Mutating a nanobody against PTS sugar transporter subunit IIB

The target is PTS sugar transporter subunit IIB from Lactobacillales: MIKIRLICAMGMSTSMVVQKMREAADQLGLKADIAAQSETAFEEQGETVDLLLLGPQIGHLLAPLQERYRDAGFPIAVIDLMDYGMLNGEKILKDGLALIEEAK

The starting binder is this nanobody, numbered sequentially along its chain: EVQLVESGGGLVQAGGSLRLFCAASGFTFSDYILAWLRQAPGKRREWVALIQVDGSTRYADSVKDRFTISRDNAKNTVSLQMNSLKPEDTAIYFCARLDEGIIDLWGQGTQVTVSS

Structure prediction before any mutation:
């Protein structure tokens, strides 16, 4: 099961993006655990993930998070502003899967 | 009532220019990101351009260097200057407002047809 976590500034839009990504995973026949959480909750849980995605409003956290988790072995990326705005969960998921594959 | 109304569409020859306008009403225009999207027949709606509250802009690669988005907060309008038009630019063009990172308001659209 692929584990993806999203950190975003806004709860409602984040829930909509996650739902669209889950729908896309189902259409692909992919077993994925996709959820959003705060940065604090993600850090406190300490769980291993396959991919961490950042909402476009918090793209400035990319470099600090990449440094903090440089030894953890999972990619961190910022969701494209236009894909986020259109709720294009399929493209967000497919781009994310490509990053996971590249990180192996 | 909260709405966006597009105008300026029409028929133009390839290589020509056209300027679209979008009039906003019923909300504090200067607080929002505005965008243009388009939908060609049988295609999915796609991004064209957006302009942020601070005036910074972003464009789809297919229109970069040919199209210019701008806003006039005093007139509550966003516009799209389209130069060097190609037949593949033929589409219905939509004005949109972003709120909290997602589109929450659409105009009715204006048809642009570029003949070869």
């Amino acid at each position: 099961m692929i584990k993806i976590r999203l950190i975003c500034a806004m709860g409602m839009s984040t829930s909509m993006v996650v739902q669209k990504m889950r729908e896309a995973a189902d259409q692909l026949g992919l077993k994925a655990d996709i959820a959003a959480q705060s940065e604090t909750a993600f850090e406190e849980q300490g769980e291993t993930v396959d991919l961490l995605l950042l909402g476009p409003q918090i793209g400035h956290l990319l470099a600090p998070l990449q440094e903090r988790y440089r030894d953890a072995g999972f990619p961190i990326a910022v969701i494209d502003l236009m894909d986020y705005g259109m709720l294009n969960g399929e493209k967000i998921l497919k781009d994310g899967l490509a990053l996971i594959e590249e990180a192996k | 009532e909260v709405q966006l109304v597009e105008s300026g569409g029409g028929l133009v020859q390839a290589g020509g220019s056209l300027r679209l306008f979008c009039a906003a009403s019923g909300f504090t225009f200067s607080d929002y990101i505005l965008a243009w999207l388009r939908q060609a027949p049988g295609k999915r709606r796609e991004w064209v351009a957006l302009i942020q509250v601070d005036g910074s802009t972003r464009y789809a690669d297919s229109v970069k260097d040919r199209f210019t988005i701008s806003r006039d907060n005093a007139k509550n309008t966003v516009s799209l200057q389209m130069n060097s038009l190609k037949p593949e630019d033929t589409a219905i063009y939509f004005c949109a407002r972003l709120d909290e990172g997602i589109i929450d308001l659409w105009g009715q659209g204006t048809q642009v047809t570029v003949s070869s």

All structures and binding effects here are computed predictions, not laboratory measurements.

1. Is the binder improved by E100Q and I103P, in CDR3, where the backbones of E100 and I103 hydrogen-bond to target S13 and G85, respectively? It appears not: predicted binding is far worse, with no reliable pose. Proline lacks a backbone NH and restricts the loop, so it may disrupt the link to G85, though E100Q could share the blame.

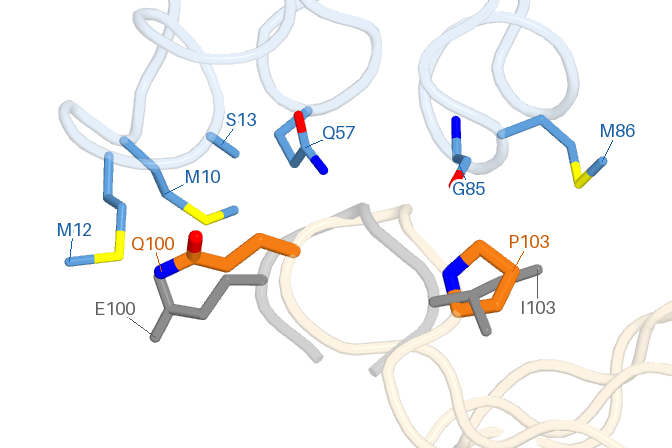
E100Q and I103P are overlaid on the parent's pose near target S13, G85 and M86, with old side chains gray, new ones orange and target residues blue. These views use one predicted model apiece and draw its polar contacts as dashes; only those that persist from model to model count as bonds in the text.

2. How do I102L and I103Y alter recognition, given that I102 rests against target S13, M16, Y84 and L87, and I103 bonds to target G85? Predicted recognition falls far below that of the parent, the best design so far, and no dependable pose emerges. Leucine's different branching or tyrosine's bulk may spoil the fit.

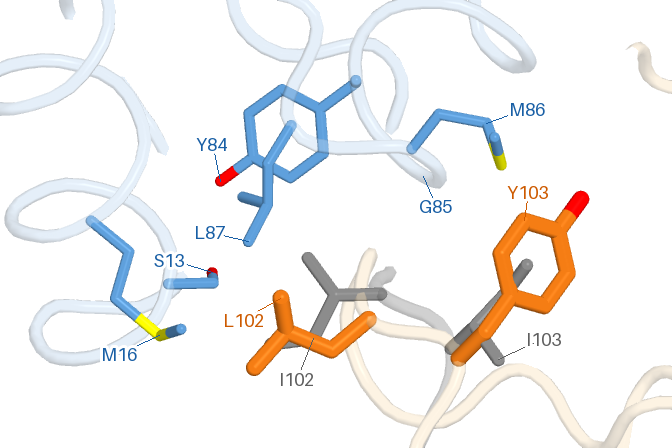
I102L and I103Y are overlaid on the parent's pose beside target M16, Y84, G85 and L87.

3. Would you expect L50S and I103W to help, when L50 in CDR2 lies against target L81 and M82, and I103 pairs with the backbone of target G85? No, they are predicted to hinder engagement severely, leaving the pose uncertain. Serine gives up hydrophobic surface, and tryptophan may be too large for position 103.

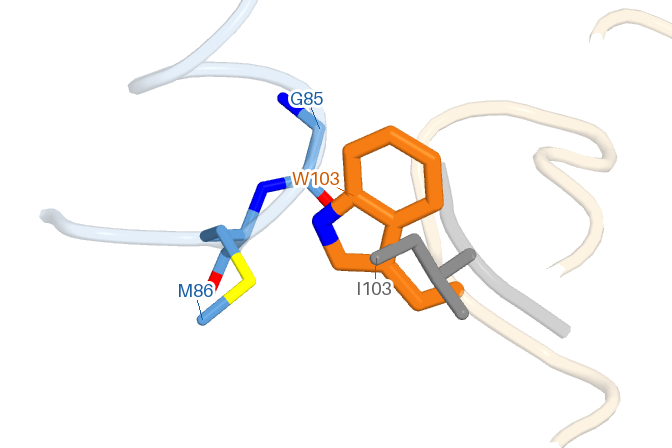
I103W is overlaid on the parent's pose beside target G85 and M86.

4. Are L50Q and G101Q positive, negative or null for affinity, when L50 meets target L81 and M82, and G101 in CDR3 only grazes target Q57, Y84 and G85? Strongly negative, the prediction says, with no settled pose. Each mutation puts a polar amide near hydrophobic target side chains, where shedding water may be costly.

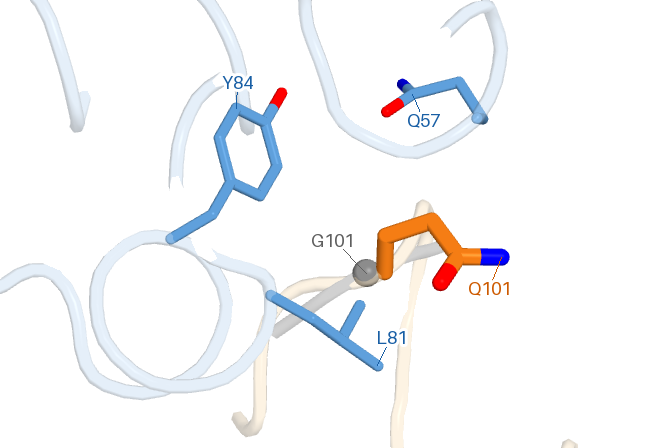
G101Q is shown with target Q57, L81 and Y84.

5. Would a mutant with R58Y and G101D bind better or worse than the parent, whose R58 in CDR2 forms a salt bridge with target D80 while G101 skims the surface? Far worse in the model, which cannot place it reliably. Tyrosine cannot supply arginine's positive charge, and aspartate may be unwelcome near target L81 and Y84.

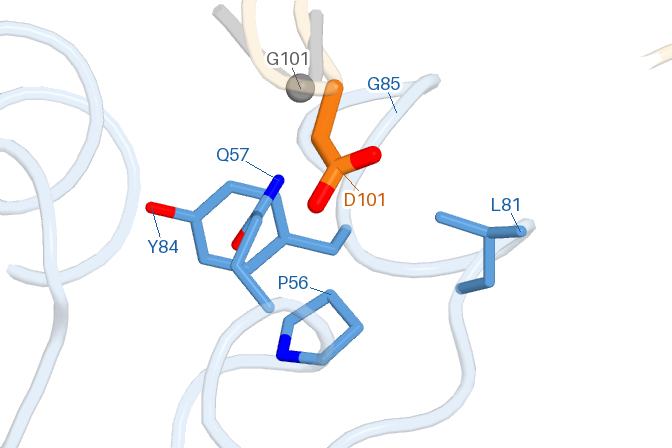
G101D is overlaid on the parent's pose near target Q57, L81 and Y84.

6. If R58P and E100F replace the arginine paired with target D80 and the glutamate whose backbone bonds to target S13, is the binder stronger or weaker? Much weaker, as modelled, and without a clear pose. Proline cannot form the salt bridge and may distort the strand, while phenylalanine offers S13 no polar side chain.

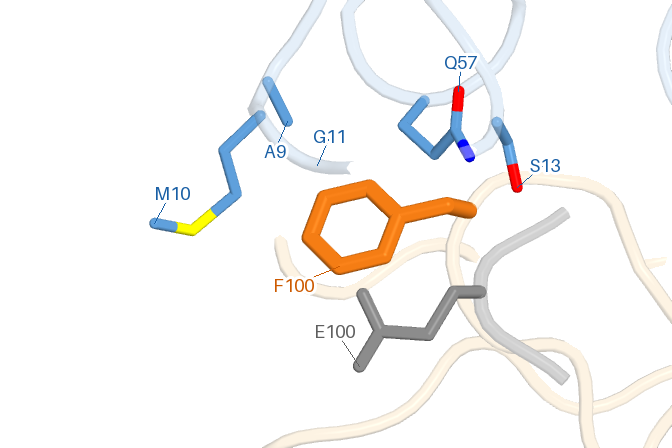
E100F is shown with target M10, G11, S13 and Q57.

7. Is the binder improved by G101H and I103T, at the glycine brushing target Y84 and the isoleucine bonded to target G85? It appears not: predicted binding drops sharply, and the pose is unresolved. Threonine keeps isoleucine's branching but is less hydrophobic, which may matter, although its effect cannot be separated from histidine's.

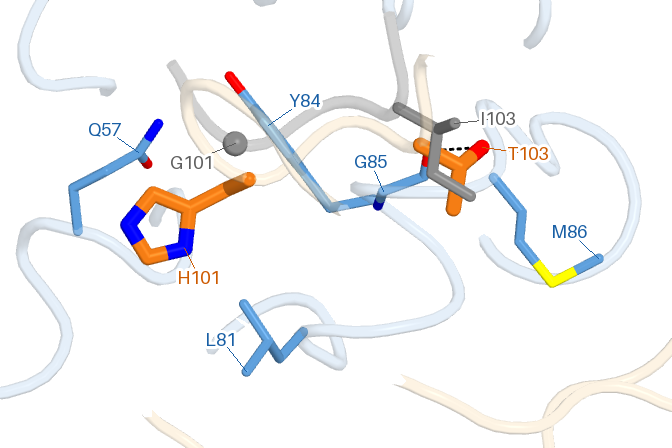
G101H and I103T are shown with target Q57, Y84, G85 and M86.

8. How do L50M and I103T alter recognition, with L50 touching target L81 and M82, and I103 linked to target G85? Computed recognition worsens greatly, with no trustworthy pose. I103T has now appeared in two poor mutants, which makes it suspect, but the more flexible methionine may also be responsible.

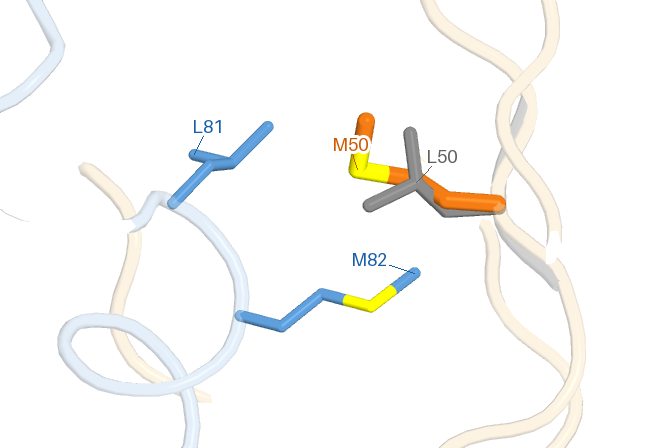
L50M is overlaid on the parent's pose beside target L81 and M82.

9. Would you expect E100D and I103L to help, where the old residues hold target S13 and G85 through backbone hydrogen bonds? Yes, they are predicted to help, and this mutant becomes the parent. D100 nestles against target S13, bonding to its side chain and backbone, while its own backbone bonds to target S13 and Q57. L103 keeps the G85 bond and packs against target G85 and M86, and binder L98 now reaches target L81. The shorter acid and reshaped hydrophobic side chain probably fit more closely, though neither is tested alone.

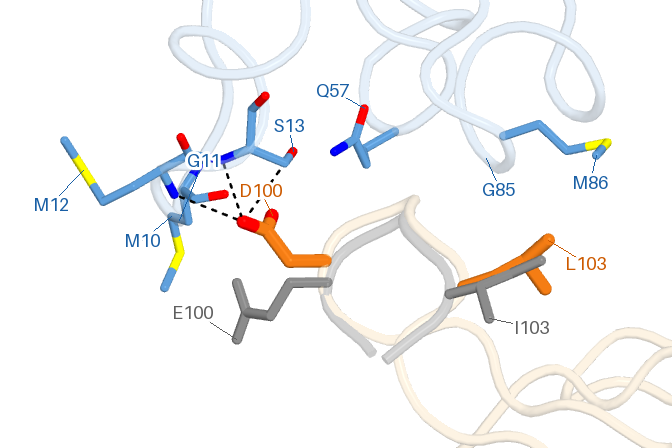
E100D and I103L are shown with target S13, Q57, G85 and M86.

10. Are R58K and I102Y positive, negative or null for affinity, when R58 contacts target D80 and M82, and I102 sits among target S13, M16, Y84 and L87? Strongly negative by prediction, with no convincing pose. Lysine keeps arginine's charge but not its hydrogen-bonding geometry, and tyrosine may overfill the space isoleucine occupies.

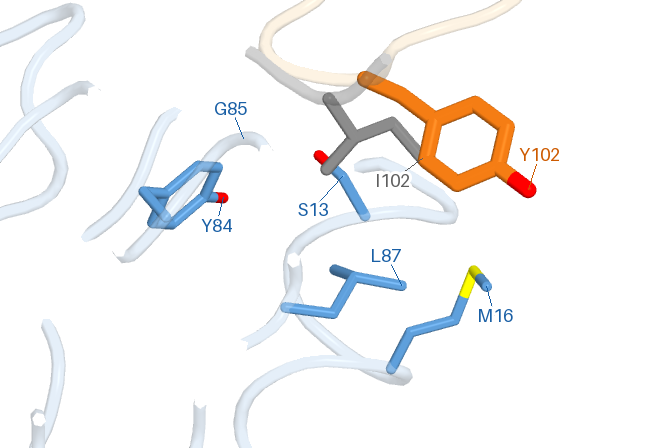
I102Y is shown with target S13, M16, Y84 and L87.

11. Would a mutant with L50T and G101N bind better or worse than the parent, where L50 meets target L81 and M82, and G101 now shares a backbone hydrogen bond with target G85? Far worse in the model, and its placement is uncertain. Both new side chains are polar and may suit the surroundings of L81 poorly.

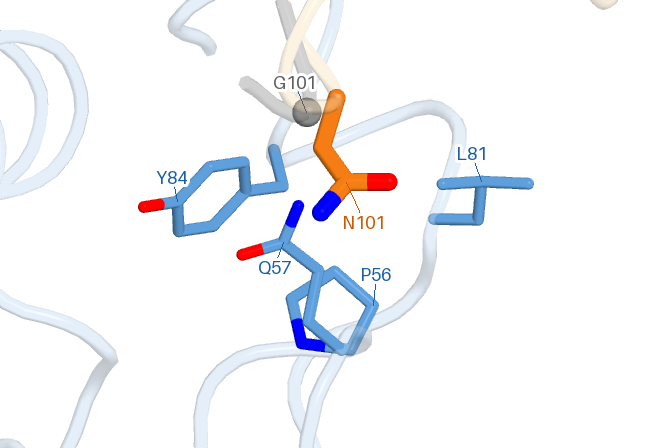
G101N is shown with target P56, Q57, L81 and Y84.

12. If S56T and G101W replace a CDR2 serine with no lasting target contact and the glycine bonded to target G85, is the binder stronger or weaker? Much stronger, as predicted, and both mutations are carried forward. W101 trades the backbone bond for packing against target P56, Q57, L81 and Y84, and the pose shifts. In the binder's framework, L37 moves from target M86 to M82, while W47 loses its hydrogen bond to M82 and its contact with M86. Binder R44 gains a salt bridge with target D83 but approaches the similarly charged target K91. The broad indole ring plausibly covers surface that glycine leaves bare, though a contribution from S56T cannot be excluded.

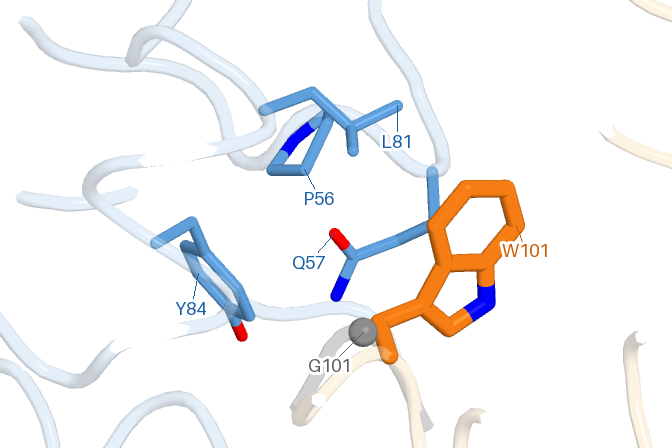
G101W is shown with target P56, Q57, L81 and Y84.

13. Is the binder improved by D100T and W101Y, when D100 hydrogen-bonds to target M12 and S13, and W101 covers target P56, Q57, L81 and Y84? It appears not: predicted binding is far worse. Y101 touches the same residues, but T100 loses the hydrogen bonds and leans on target M10. The pose shifts, bringing binder L50 onto target L81 and M82 while separating binder L37 from target M82 and binder R44 from target D83 and K91. Losing aspartate's bonds is a likely cause, although the smaller ring may also count.

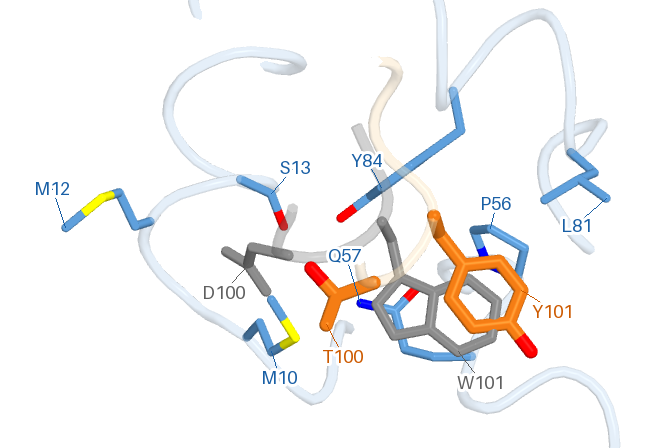
D100T and W101Y are shown with target M10, M12, S13, P56 and Y84.

14. How do R58K and L103I alter recognition, now that R58 bonds to the backbone of target P56, and L103 contacts target M82, G85 and M86? Predicted recognition worsens. K58 finds no stable partner, I103 holds on to G85 but loses M82 and M86, and the salt bridge from binder R44 to target D83 disappears. Even these conservative swaps seem to sacrifice useful reach and shape.

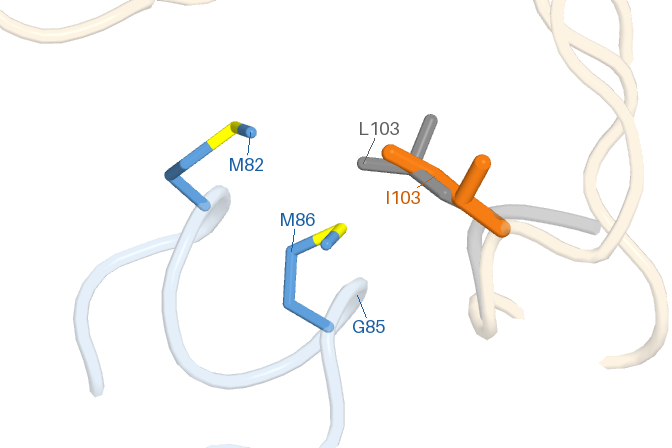
L103I is shown with target M82, G85 and M86.

15. Would you expect L50G and R58P to help, when L50 only brushes target L81 and R58 bonds to target P56? No, they are expected to hinder engagement greatly. Neither new residue keeps a target contact. Besides the lost hydrogen bond, flexible glycine and rigid proline may unsettle the strands flanking the CDR2 turn.

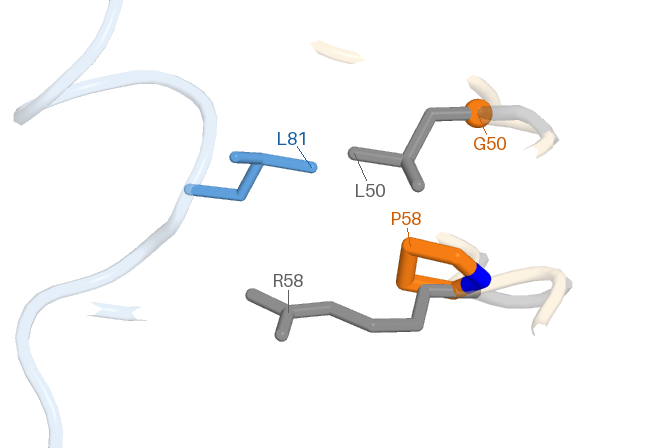
L50G and R58P are shown with target L81, the parent overlaid on the mutant's pose.

16. Are L50I and R58G positive, negative or null for affinity, starting from the same light touch on target L81 and bond to target P56? Strongly negative, according to the model. I50 packs against L81, but G58 has no persistent contact. The added packing apparently fails to make up for removing arginine.

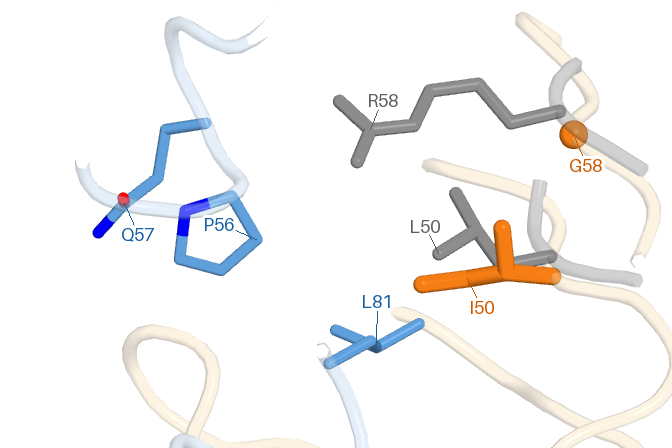
L50I and R58G are shown with target P56, Q57 and L81.

17. Would a mutant with I33M in CDR1 and Q52K in CDR2 bind better or worse than the parent, where neither position steadily touches the target? Better, by prediction, and both mutations are kept. M33 and K52 make no lasting target contact either, so the contacts do not explain the gain.

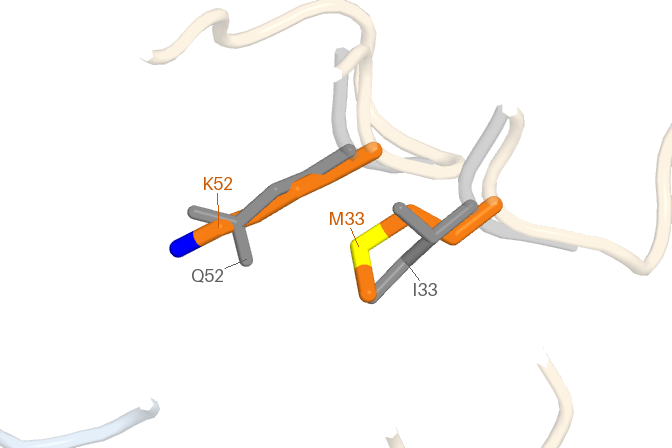
I33M and Q52K are shown, with no target residue near enough to draw.

The best design carries I33M, Q52K, S56T, E100D, G101W and I103L. Its interface is modelled with confidence, and it is predicted to bind far better than the starting nanobody.

Its sequence is: EVQLVESGGGLVQAGGSLRLFCAASGFTFSDYMLAWLRQAPGKRREWVALIKVDGTTRYADSVKDRFTISRDNAKNTVSLQMNSLKPEDTAIYFCARLDDWILDLWGQGTQVTVSS

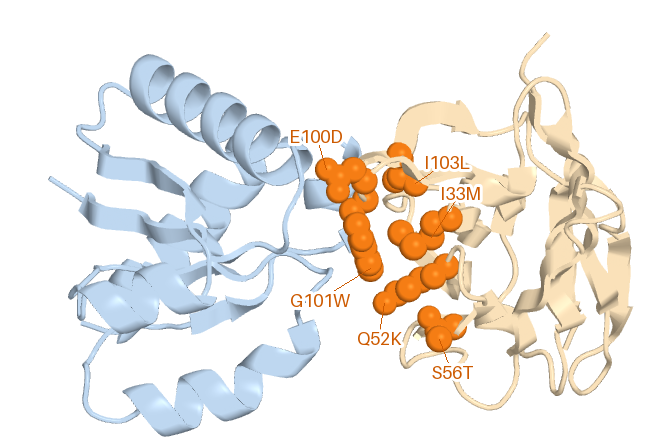
The final complex shows the target in pale blue, the binder in pale orange and the side chains changed from the start as orange spheres.

What does this target want from a binder? The predictions favor an interface centred on CDR3. Aspartate at 100 hydrogen-bonds to target M12 and S13, and tryptophan at 101 spreads across target P56, Q57, L81 and Y84. Medium-sized aliphatic side chains follow: isoleucine at 102 against target S13, Y84 and L87, and leucine at 103 against target M82 and M86, its backbone bonded to target G85.

Around that loop, they favor arginine at 58 reaching the backbone of target P56, and arginine at 44 paired with target D83. Binder L37, R45, W47 and W106 cover the hydrophobic patch of target L81, M82 and M86.

The predictions disfavor mutants that replace binder L50, R58 or I102, remove the acid at 100, put smaller polar side chains at 101, or place proline, threonine or an aromatic ring at 103. Because the mutations all come in pairs, these preferences are inferred from combinations rather than established for single residues.